The target is a biotin/lipoyl-binding protein from Bacillota.

Target sequence: MQYFKVTVNGKVYEVSVEEVAPGNTSANMAPPVTSAAPQVSAPNPAPAAAPVSPEIAAGEQVVPAPLGGTILQIDVKPGDQVTKGQVLLTLEALKMENEIVAPDNGTVGQIFVNPKDAVNTGDPLLSLRS

Starting minibinder sequence: SNNSYDDLVPKRVKVIIKGPTAKDRIELAYILVKFLRKLGVKPKVVVEPDAVTLNFEATGAQVKKFKAFLRALSG

Predicted structure:
Amino acid sequence: MQYFKVTVNGKVYEVSVEEVAPGNTSANMAPPVTSAAPQVSAPNPAPAAAPVSPEIAAGEQVVPAPLGGTILQIDVKPGDQVTKGQVLLTLEALKMENEIVAPDNGTVGQIFVNPKDAVNTGDPLLSLRS
Amino acid sequence: SNNSYDDLVPKRVKVIIKGPTAKDRIELAYILVKFLRKLGVKPKVVVEPDAVTLNFEATGAQVKKFKAFLRALSG
């Protein structure tokens, strides 16, 4: 892994580069045959704070657009369970496809955008329920 | 002799960009993606809350050119 300090337009960035040969060179976590994810991580029974009433907006977290662009595709649906880092949608900006991922584990609440919609920085894309 | 094999075999490369704002990180990612595309590499851009990650497969030769580009930007 190498680190680079890059300065563009007077702004300083840290860029790290990690190389892994295809196959088994650095991937001791190549569990290709451990198809059984026998861990019961699926039932992380976050004891859903009992919804004592039909208050729909409680407990939702909004995922905002990180920059302005156009929605290319949405990979999730309302009611889908997602994990942290799971791709939610793809935003086209700066002539490239940007995959927007879940900030935390949760369930997709509402989706505020459709494919081909234009969005601005900070616009709500979707909501997640913890 | 053996290094020519390494130069032909693609390897997985993960590039993590950290910068002051999400927009800034994505803008640098664009600069790097343009360079990588000229090398024939198809990077995937992943936007996280505090970083932008580029994932791609590249040969050792392509990685060397990419690192040289980063060094040129590093001042």

All structures and binding outcomes here come from prediction, not measurement.

Are K18E, I26H and R71V together likely to strengthen binding?

Result: No, they probably weaken it, so the starting design remains the current lead. Binder Glu18 keeps the backbone hydrogen bond to target Glu14 but brings two negative charges together. In helix 2, Ile26 lay against target Pro66 and Leu67, whereas the more polar histidine keeps only Leu67. Val71 still meets target Phe4. Repulsion and lost hydrophobic contact may both contribute.

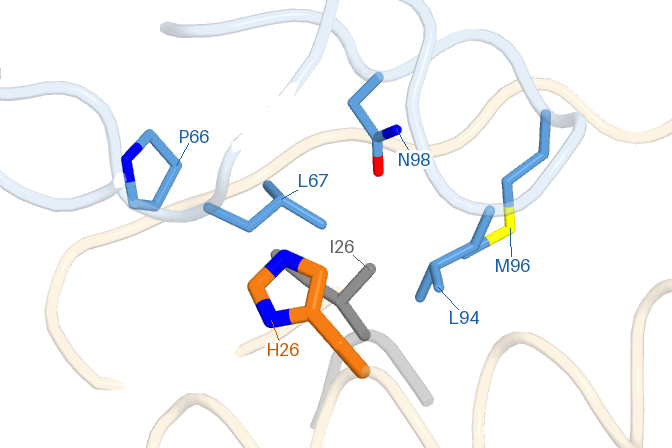
I26H is shown near target Pro66 and Leu67, with the old side chain gray, the new one orange and target residues blue. Throughout, dashed lines are the polar contacts of just the one model drawn; the text goes by what most predictions agree on, which may be fewer bonds.

What is the verdict on I16T with Y30D?

Result: Strongly detrimental, by prediction. Binder Thr16 preserves the backbone pairing with target Ser16. In helix 2, Tyr30 covered target Leu94 and Met96, but aspartate reaches only Leu94. A short, charged side chain seems a poor partner for this greasy patch.

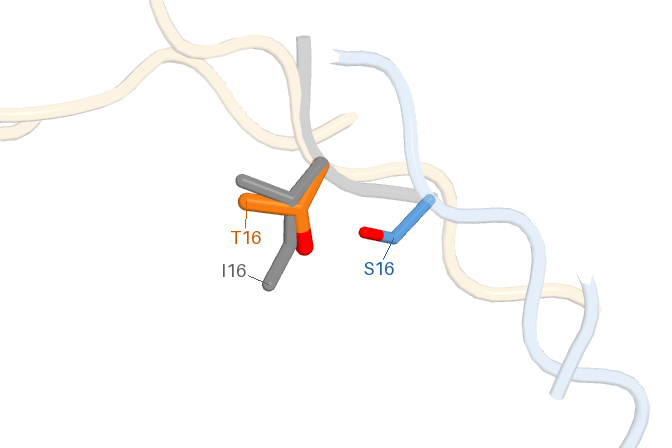
I16T is shown beside target Ser16.

Should a variant with I16T, K18R and K44R bind worse than the current lead?

Result: No, it is predicted to bind better, and it becomes the current lead. Binder Thr16 and Arg18 keep strand 1 paired with target Ser16 and Glu14. In strand 2, Arg44 forms a salt bridge with target Glu99, which lysine had simply rested against, and binder Lys67 gains contact with target Val17. The bridge may help, though no substitution is isolated. Since Thr16 is tolerated here, suspicion for the previous loss falls on Y30D.

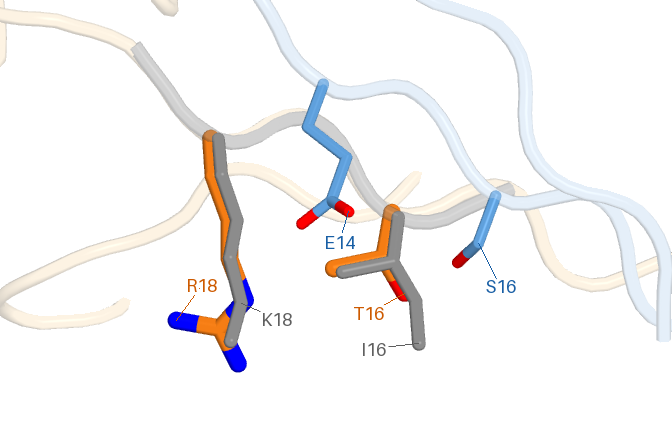
I16T and K18R are shown with target Glu14 and Ser16.

Are K14R, Q62R and S74A harmful or helpful to the complex?

Result: Neither; they are predicted to be roughly neutral and are not kept. Binder Arg14 retains the backbone bond to target Glu18, and position 62 has no lasting target contact either way. Ala74 gives up serine's hydrogen bond to the backbone of target Lys5, suggesting that this bond is dispensable.

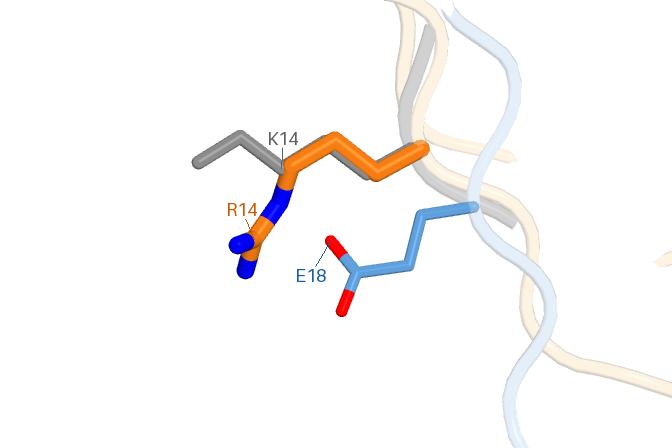
K14R is shown beside target Glu18.

How do K11Y, I31Q, V47W and S74M change affinity?

Result: They probably lower it sharply. Binder Tyr11 touches target Ala21 but forfeits lysine's salt bridge to Glu19. In strand 2, bulky Trp47 reaches target Leu67 while losing valine's backbone bonds to Glu99 and Val101. Gln31 loses a faint contact with target Val8, and Met74 settles against target Phe4 and Val6. The added contacts apparently cannot repay the broken strand and charge pairing.

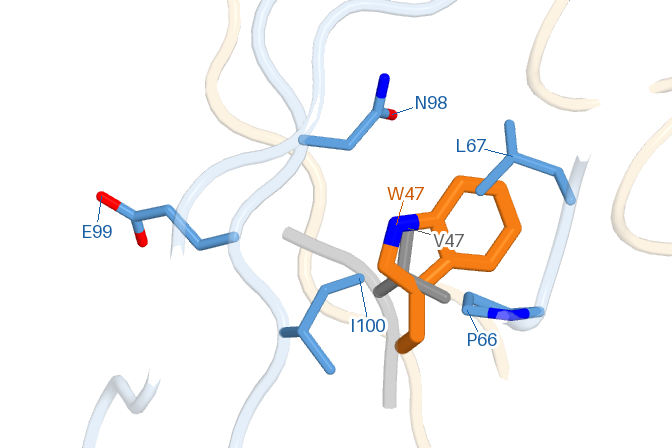
V47W is shown among target Pro66, Leu67, Asn98, Glu99 and Ile100.

Is the combination of V13Y, T16N, L28I and L73M deleterious to binding?

Result: Yes, it is predicted to be deleterious. Binder Ile28 keeps target Tyr13 but shifts from Val6 to Val8. Binder Tyr13 meets target Glu19 as binder Val63 loses it, while Asn16 and Met73 preserve their predecessors' contacts. Hydrogen bonds to target Tyr13 and Val101 also disappear, so the new shapes may disturb the wider fit.

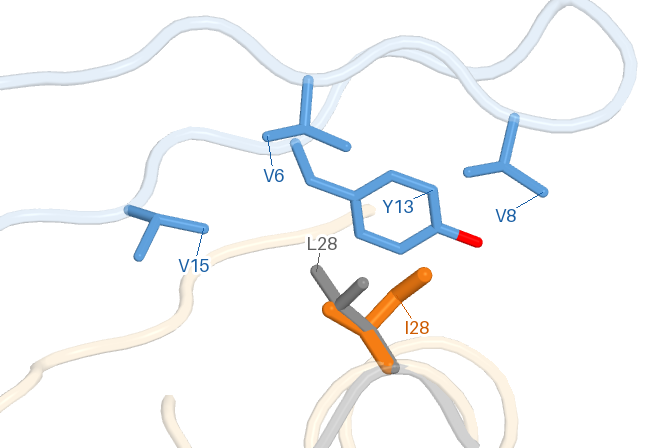
L28I is shown with target Val6, Val8, Tyr13 and Val15.

Are V45M and R71G likely to strengthen binding?

Result: No, they probably weaken it greatly. Binder Met45 keeps valine's contacts with target Met96, Asn98 and Glu99, but nearby binder Val47 loses Asn98. In helix 3, glycine removes the side chain that lay against target Phe4 and may also loosen the helix. Either substitution could be responsible.

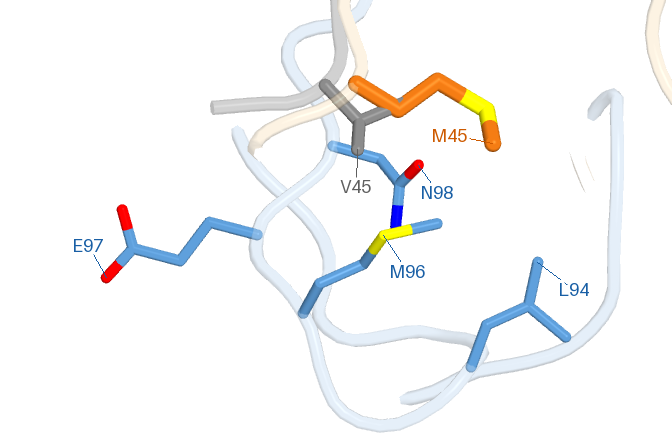
V45M is shown near target Met96 and Asn98.

What is the verdict on K11H with R25Y?

Result: Highly detrimental in the prediction. Binder His11 contacts target Ala21 and Pro22, and Tyr25 leans on target Tyr13. However, the salt bridge from position 11 to target Glu19 becomes a hydrogen bond. Histidine is mostly uncharged, so this trial and the one containing K11Y both suggest that a positive charge matters here.

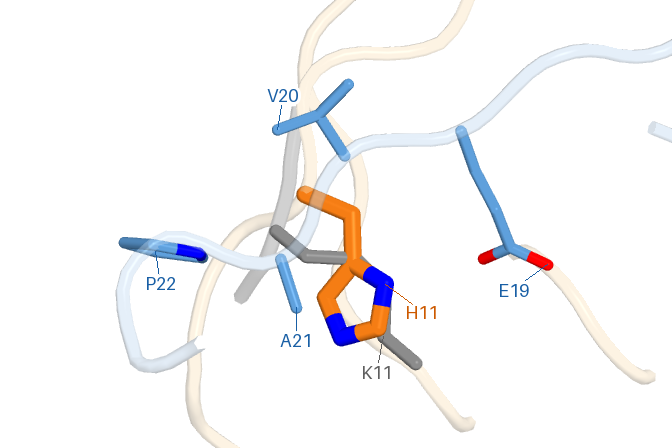
K11H is shown with target Glu19, Val20, Ala21 and Pro22.

Should a variant with L28M, E48Y, T59R and S74A bind worse than the current lead?

Result: No, it is expected to bind better, and all four substitutions carry forward. Binder Met28 keeps target Val6 and Tyr13, while Tyr48 replaces an acid against target Val101. Arg59 makes no lasting contact, and Ala74 again drops the bond to target Lys5. A flexible methionine and an aromatic ring may suit their nonpolar partners, but some contacts with target Tyr13 and Val17 fade elsewhere, leaving the gain only partly explained.

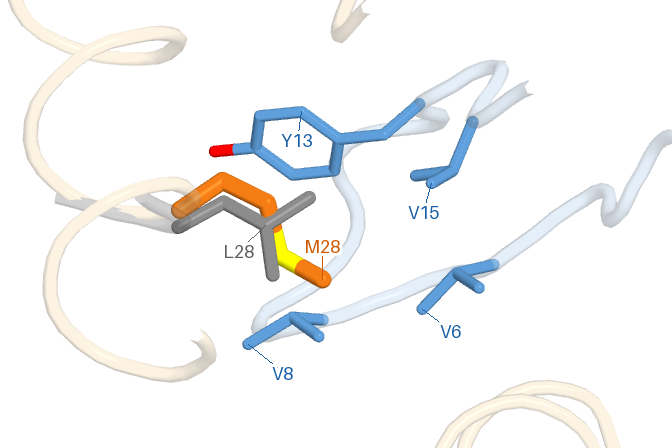
L28M is shown among target Val6, Val8, Tyr13 and Val15.

Are M28L and Y30D harmful or helpful to the complex?

Result: Very harmful, as modelled. Binder Leu28 loses target Val6. Asp30 only grazes target Leu94 and leaves Met96, and binder Arg37 loses its hydrogen bond to the backbone of target Lys95. Leucine served at position 28 in earlier leads, so removing the aromatic ring is the likelier main cause.

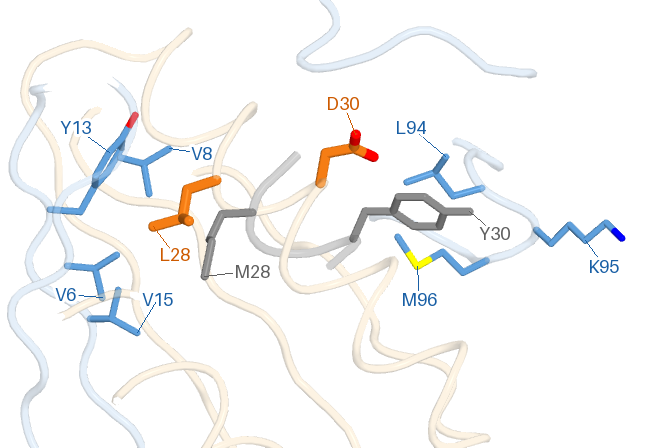
M28L and Y30D are shown with target Val6, Tyr13, Leu94 and Met96.

How do P10M, T21S, M28L and Y30D change affinity?

Result: They probably lower it a great deal. Binder Met10 and Ser21 have no steady target partner, and Leu28 again misses target Val6. Asp30 disengages from the target, while the bonds from binder Arg37 to target Lys95 and from binder Val47 to target Glu99 vanish. Tyr30 may therefore support the interface around it.

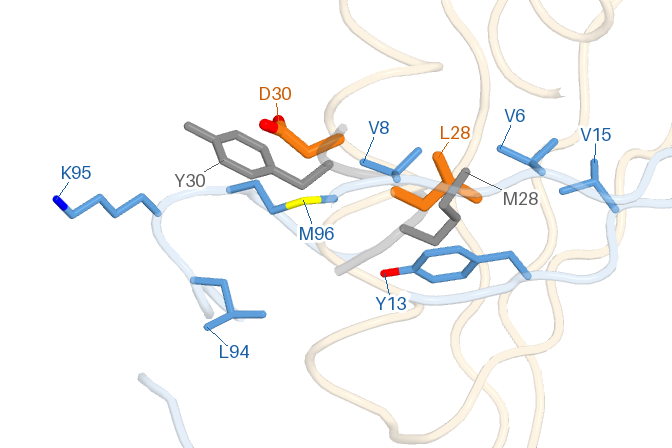
M28L and Y30D are shown near target Val6, Tyr13, Leu94, Lys95 and Met96.

Is E27V with A74F deleterious to binding?

Result: Yes, weaker binding is predicted. Binder position 27 only skims target Leu94 with either residue. At the end of helix 3, Phe74 reaches target Phe4, Val6 and Val15, but binder Met28 and Leu73 lose Val6, and binder Lys67 loses Phe4. The ring seems to displace neighbours already covering this surface.

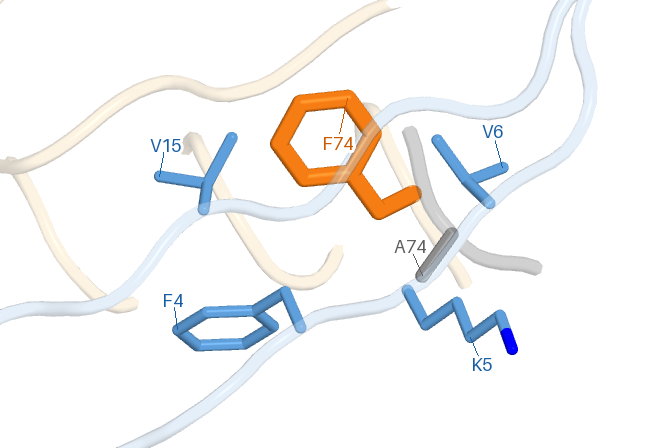
A74F is shown with target Phe4, Lys5, Val6 and Val15.

Are V45K, Y48M and P49V likely to strengthen binding?

Result: No, they probably weaken it severely. Binder Lys45 still lies along target Met96 and hydrogen-bonds to Asn98, but loses the backbone pairing with Glu99. Met48 keeps target Val101, while Val49 retains little of proline's contact with target Pro103. Binder Arg37 also releases target Lys95. A charge in valine's nonpolar place plausibly unsettles strand 2.

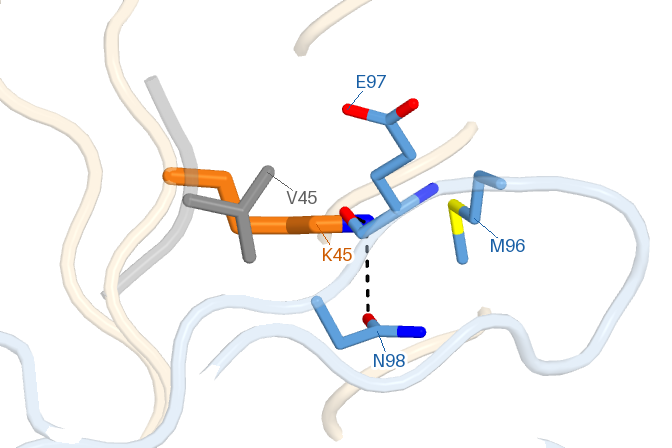
V45K is shown beside target Met96, Glu97 and Asn98.

What is the verdict on K14Y, P20Y, K23V and D24V?

Result: Predicted to be strongly detrimental. Binder Tyr14 adds contact with target Val20, Tyr20 spreads over target Lys11, Val12 and Tyr13, and Val23 brushes target Pro66 and Leu67. Yet Val24 cannot make aspartate's salt bridge to target Lys11. That loss may outweigh the new contacts, although the substitutions cannot be separated.

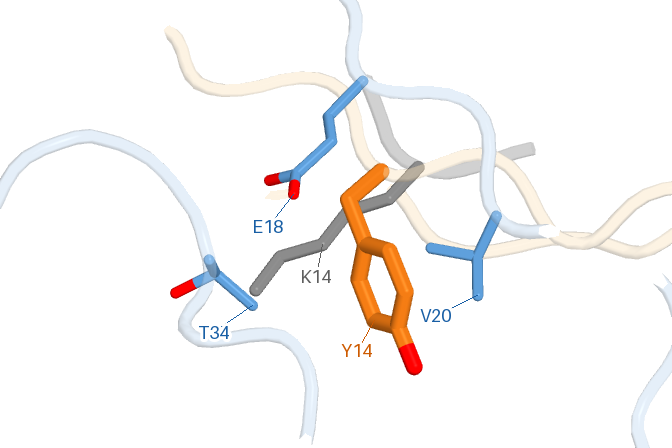
K14Y is shown with target Glu18, Val20 and Thr34.

Should a variant with R18K and L73E bind worse than the current lead?

Result: Yes, it is expected to bind worse. Binder Lys18 keeps the backbone bond to target Glu14, and Glu73 still touches target Val6, so the contacts alone do not explain it. One possible cost is holding a carboxylate against a hydrophobic side chain that leucine used to cover.

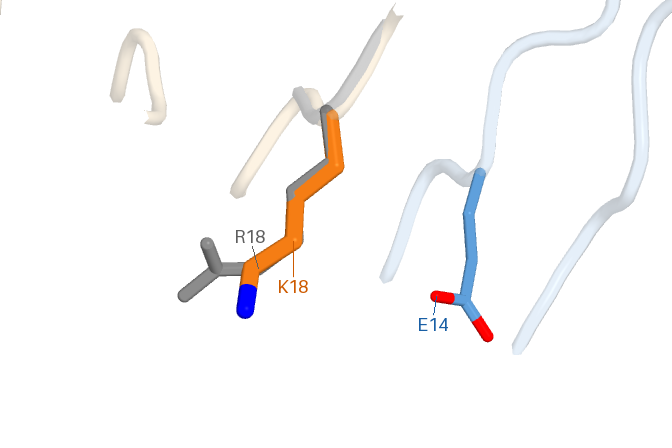
R18K is shown beside target Glu14.

Are P10M and E57R harmful or helpful to the complex?

Result: Helpful, by prediction, and both join the current lead. Binder Pro10 only brushed target Pro22, and neither Met10 in strand 1 nor Arg57 in strand 3 holds a steady target contact. The interface offers no direct explanation; an effect on the binder's fold or overall charge is conceivable.

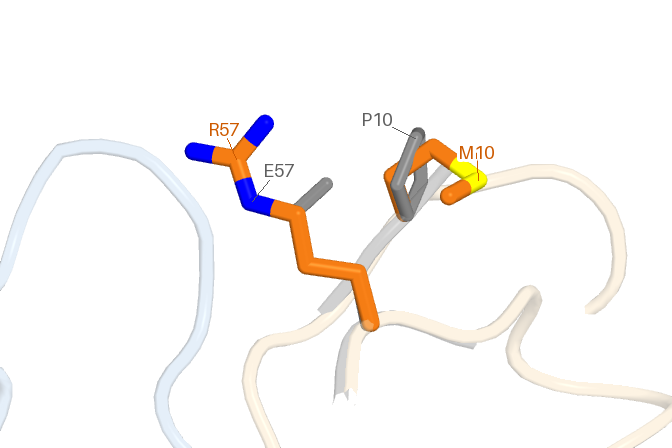
P10M and E57R are shown, with no target residue close enough to draw.

How do R18K, M28L and R44K change affinity?

Result: They probably lower it. All three restore starting residues. Binder Lys18 stays paired with target Glu14, and Lys44 forms a salt bridge with target Glu99, so that bridge does not require arginine. The visible loss is between binder position 28 and target Val6, suggesting that methionine fits better in this background.

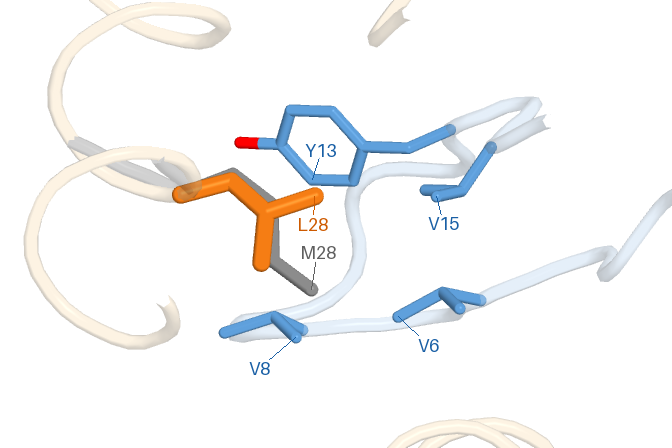
M28L is shown with target Val6, Val8, Tyr13 and Val15.

Is the combination of T16H, D24W and V45N deleterious to binding?

Result: Yes, the predicted loss is large. Binder His16 adds a hydrogen bond to target Glu18. Trp24 stays against target Lys11 and Tyr13 but loses the salt bridge, which binder Glu27 takes up. Asn45 keeps its backbone pairing and bonds to target Asn98, yet leaves Met96. The new polar contacts seem not to make up for removing binder Asp24 and Val45.

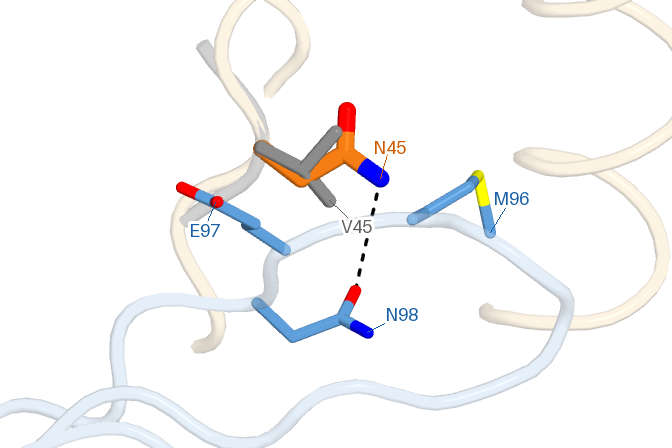
V45N is shown near target Met96, Glu97 and Asn98.

Are D24E, V63K, K67W and L70K likely to strengthen binding?

Result: No, they probably weaken it greatly. Binder Glu24 preserves the bridge to target Lys11. In helix 3, Trp67 touches target Val17 but abandons lysine's contacts with Gln2, Phe4 and Glu19, although binder Lys63 now bridges to Glu19. Lys70 loses target Val15 and sets a charge beside Phe4. The changes at binder positions 67 and 70 look the most costly.

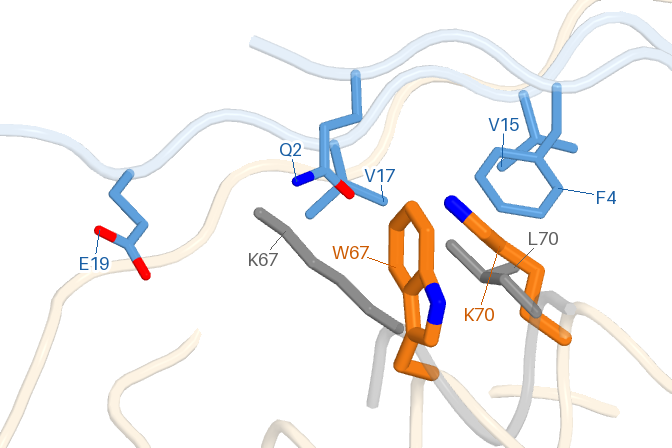
K67W and L70K are shown with target Gln2, Phe4, Val15, Val17 and Glu19.

The best design overall carries P10M, I16T, K18R, L28M, K44R, E48Y, E57R, T59R and S74A. It is predicted to bind far better than the starting design, with a confidently modelled interface.

Final sequence: SNNSYDDLVMKRVKVTIRGPTAKDRIEMAYILVKFLRKLGVKPRVVVYPDAVTLNFRARGAQVKKFKAFLRALAG

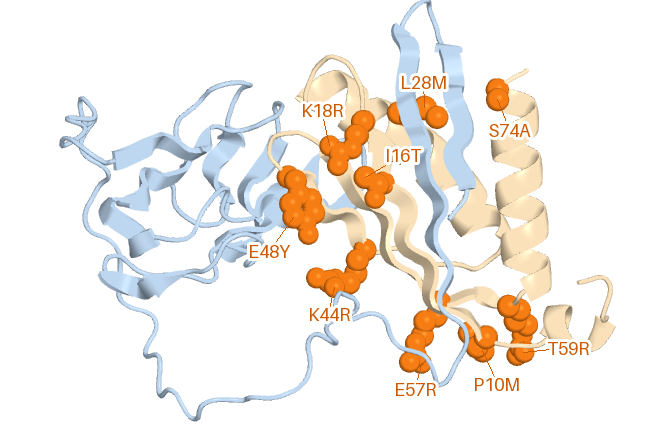
The whole final complex is shown with the target pale blue, the binder pale orange and side chains that differ from the start as orange spheres.

For this target, the predictions favor a binder that pairs backbones along two strands: binder positions 12, 14, 16 and 18 with the target stretch from Glu14 to Val20, and binder Val45 and Val47 with target Glu99 and Val101. Compact nonpolar side chains appear best at those two valine positions.

They also favor hydrophobic cover from the binder's helices: Ile26 on target Pro66 and Leu67, Met28 on target Val6 and Tyr13, and especially aromatic Tyr30 on target Leu94 and Met96. Binder Leu70, Leu73 and the long side chain of Arg71 cover the target's Phe4, Val6 and Val15 surface. Complementary charges complete the fit, with binder Lys11 and Lys67 facing target Glu19, binder Asp24 facing target Lys11, and binder Arg44 facing target Glu99.

Because the substitutions came in groups, these preferences are inferences. The predictions weigh against putting charges on the hydrophobic patches, placing an acid beside target Glu14, trading salt bridges for extra surface contact, and adding bulk that displaces neighbours or breaks strand pairing.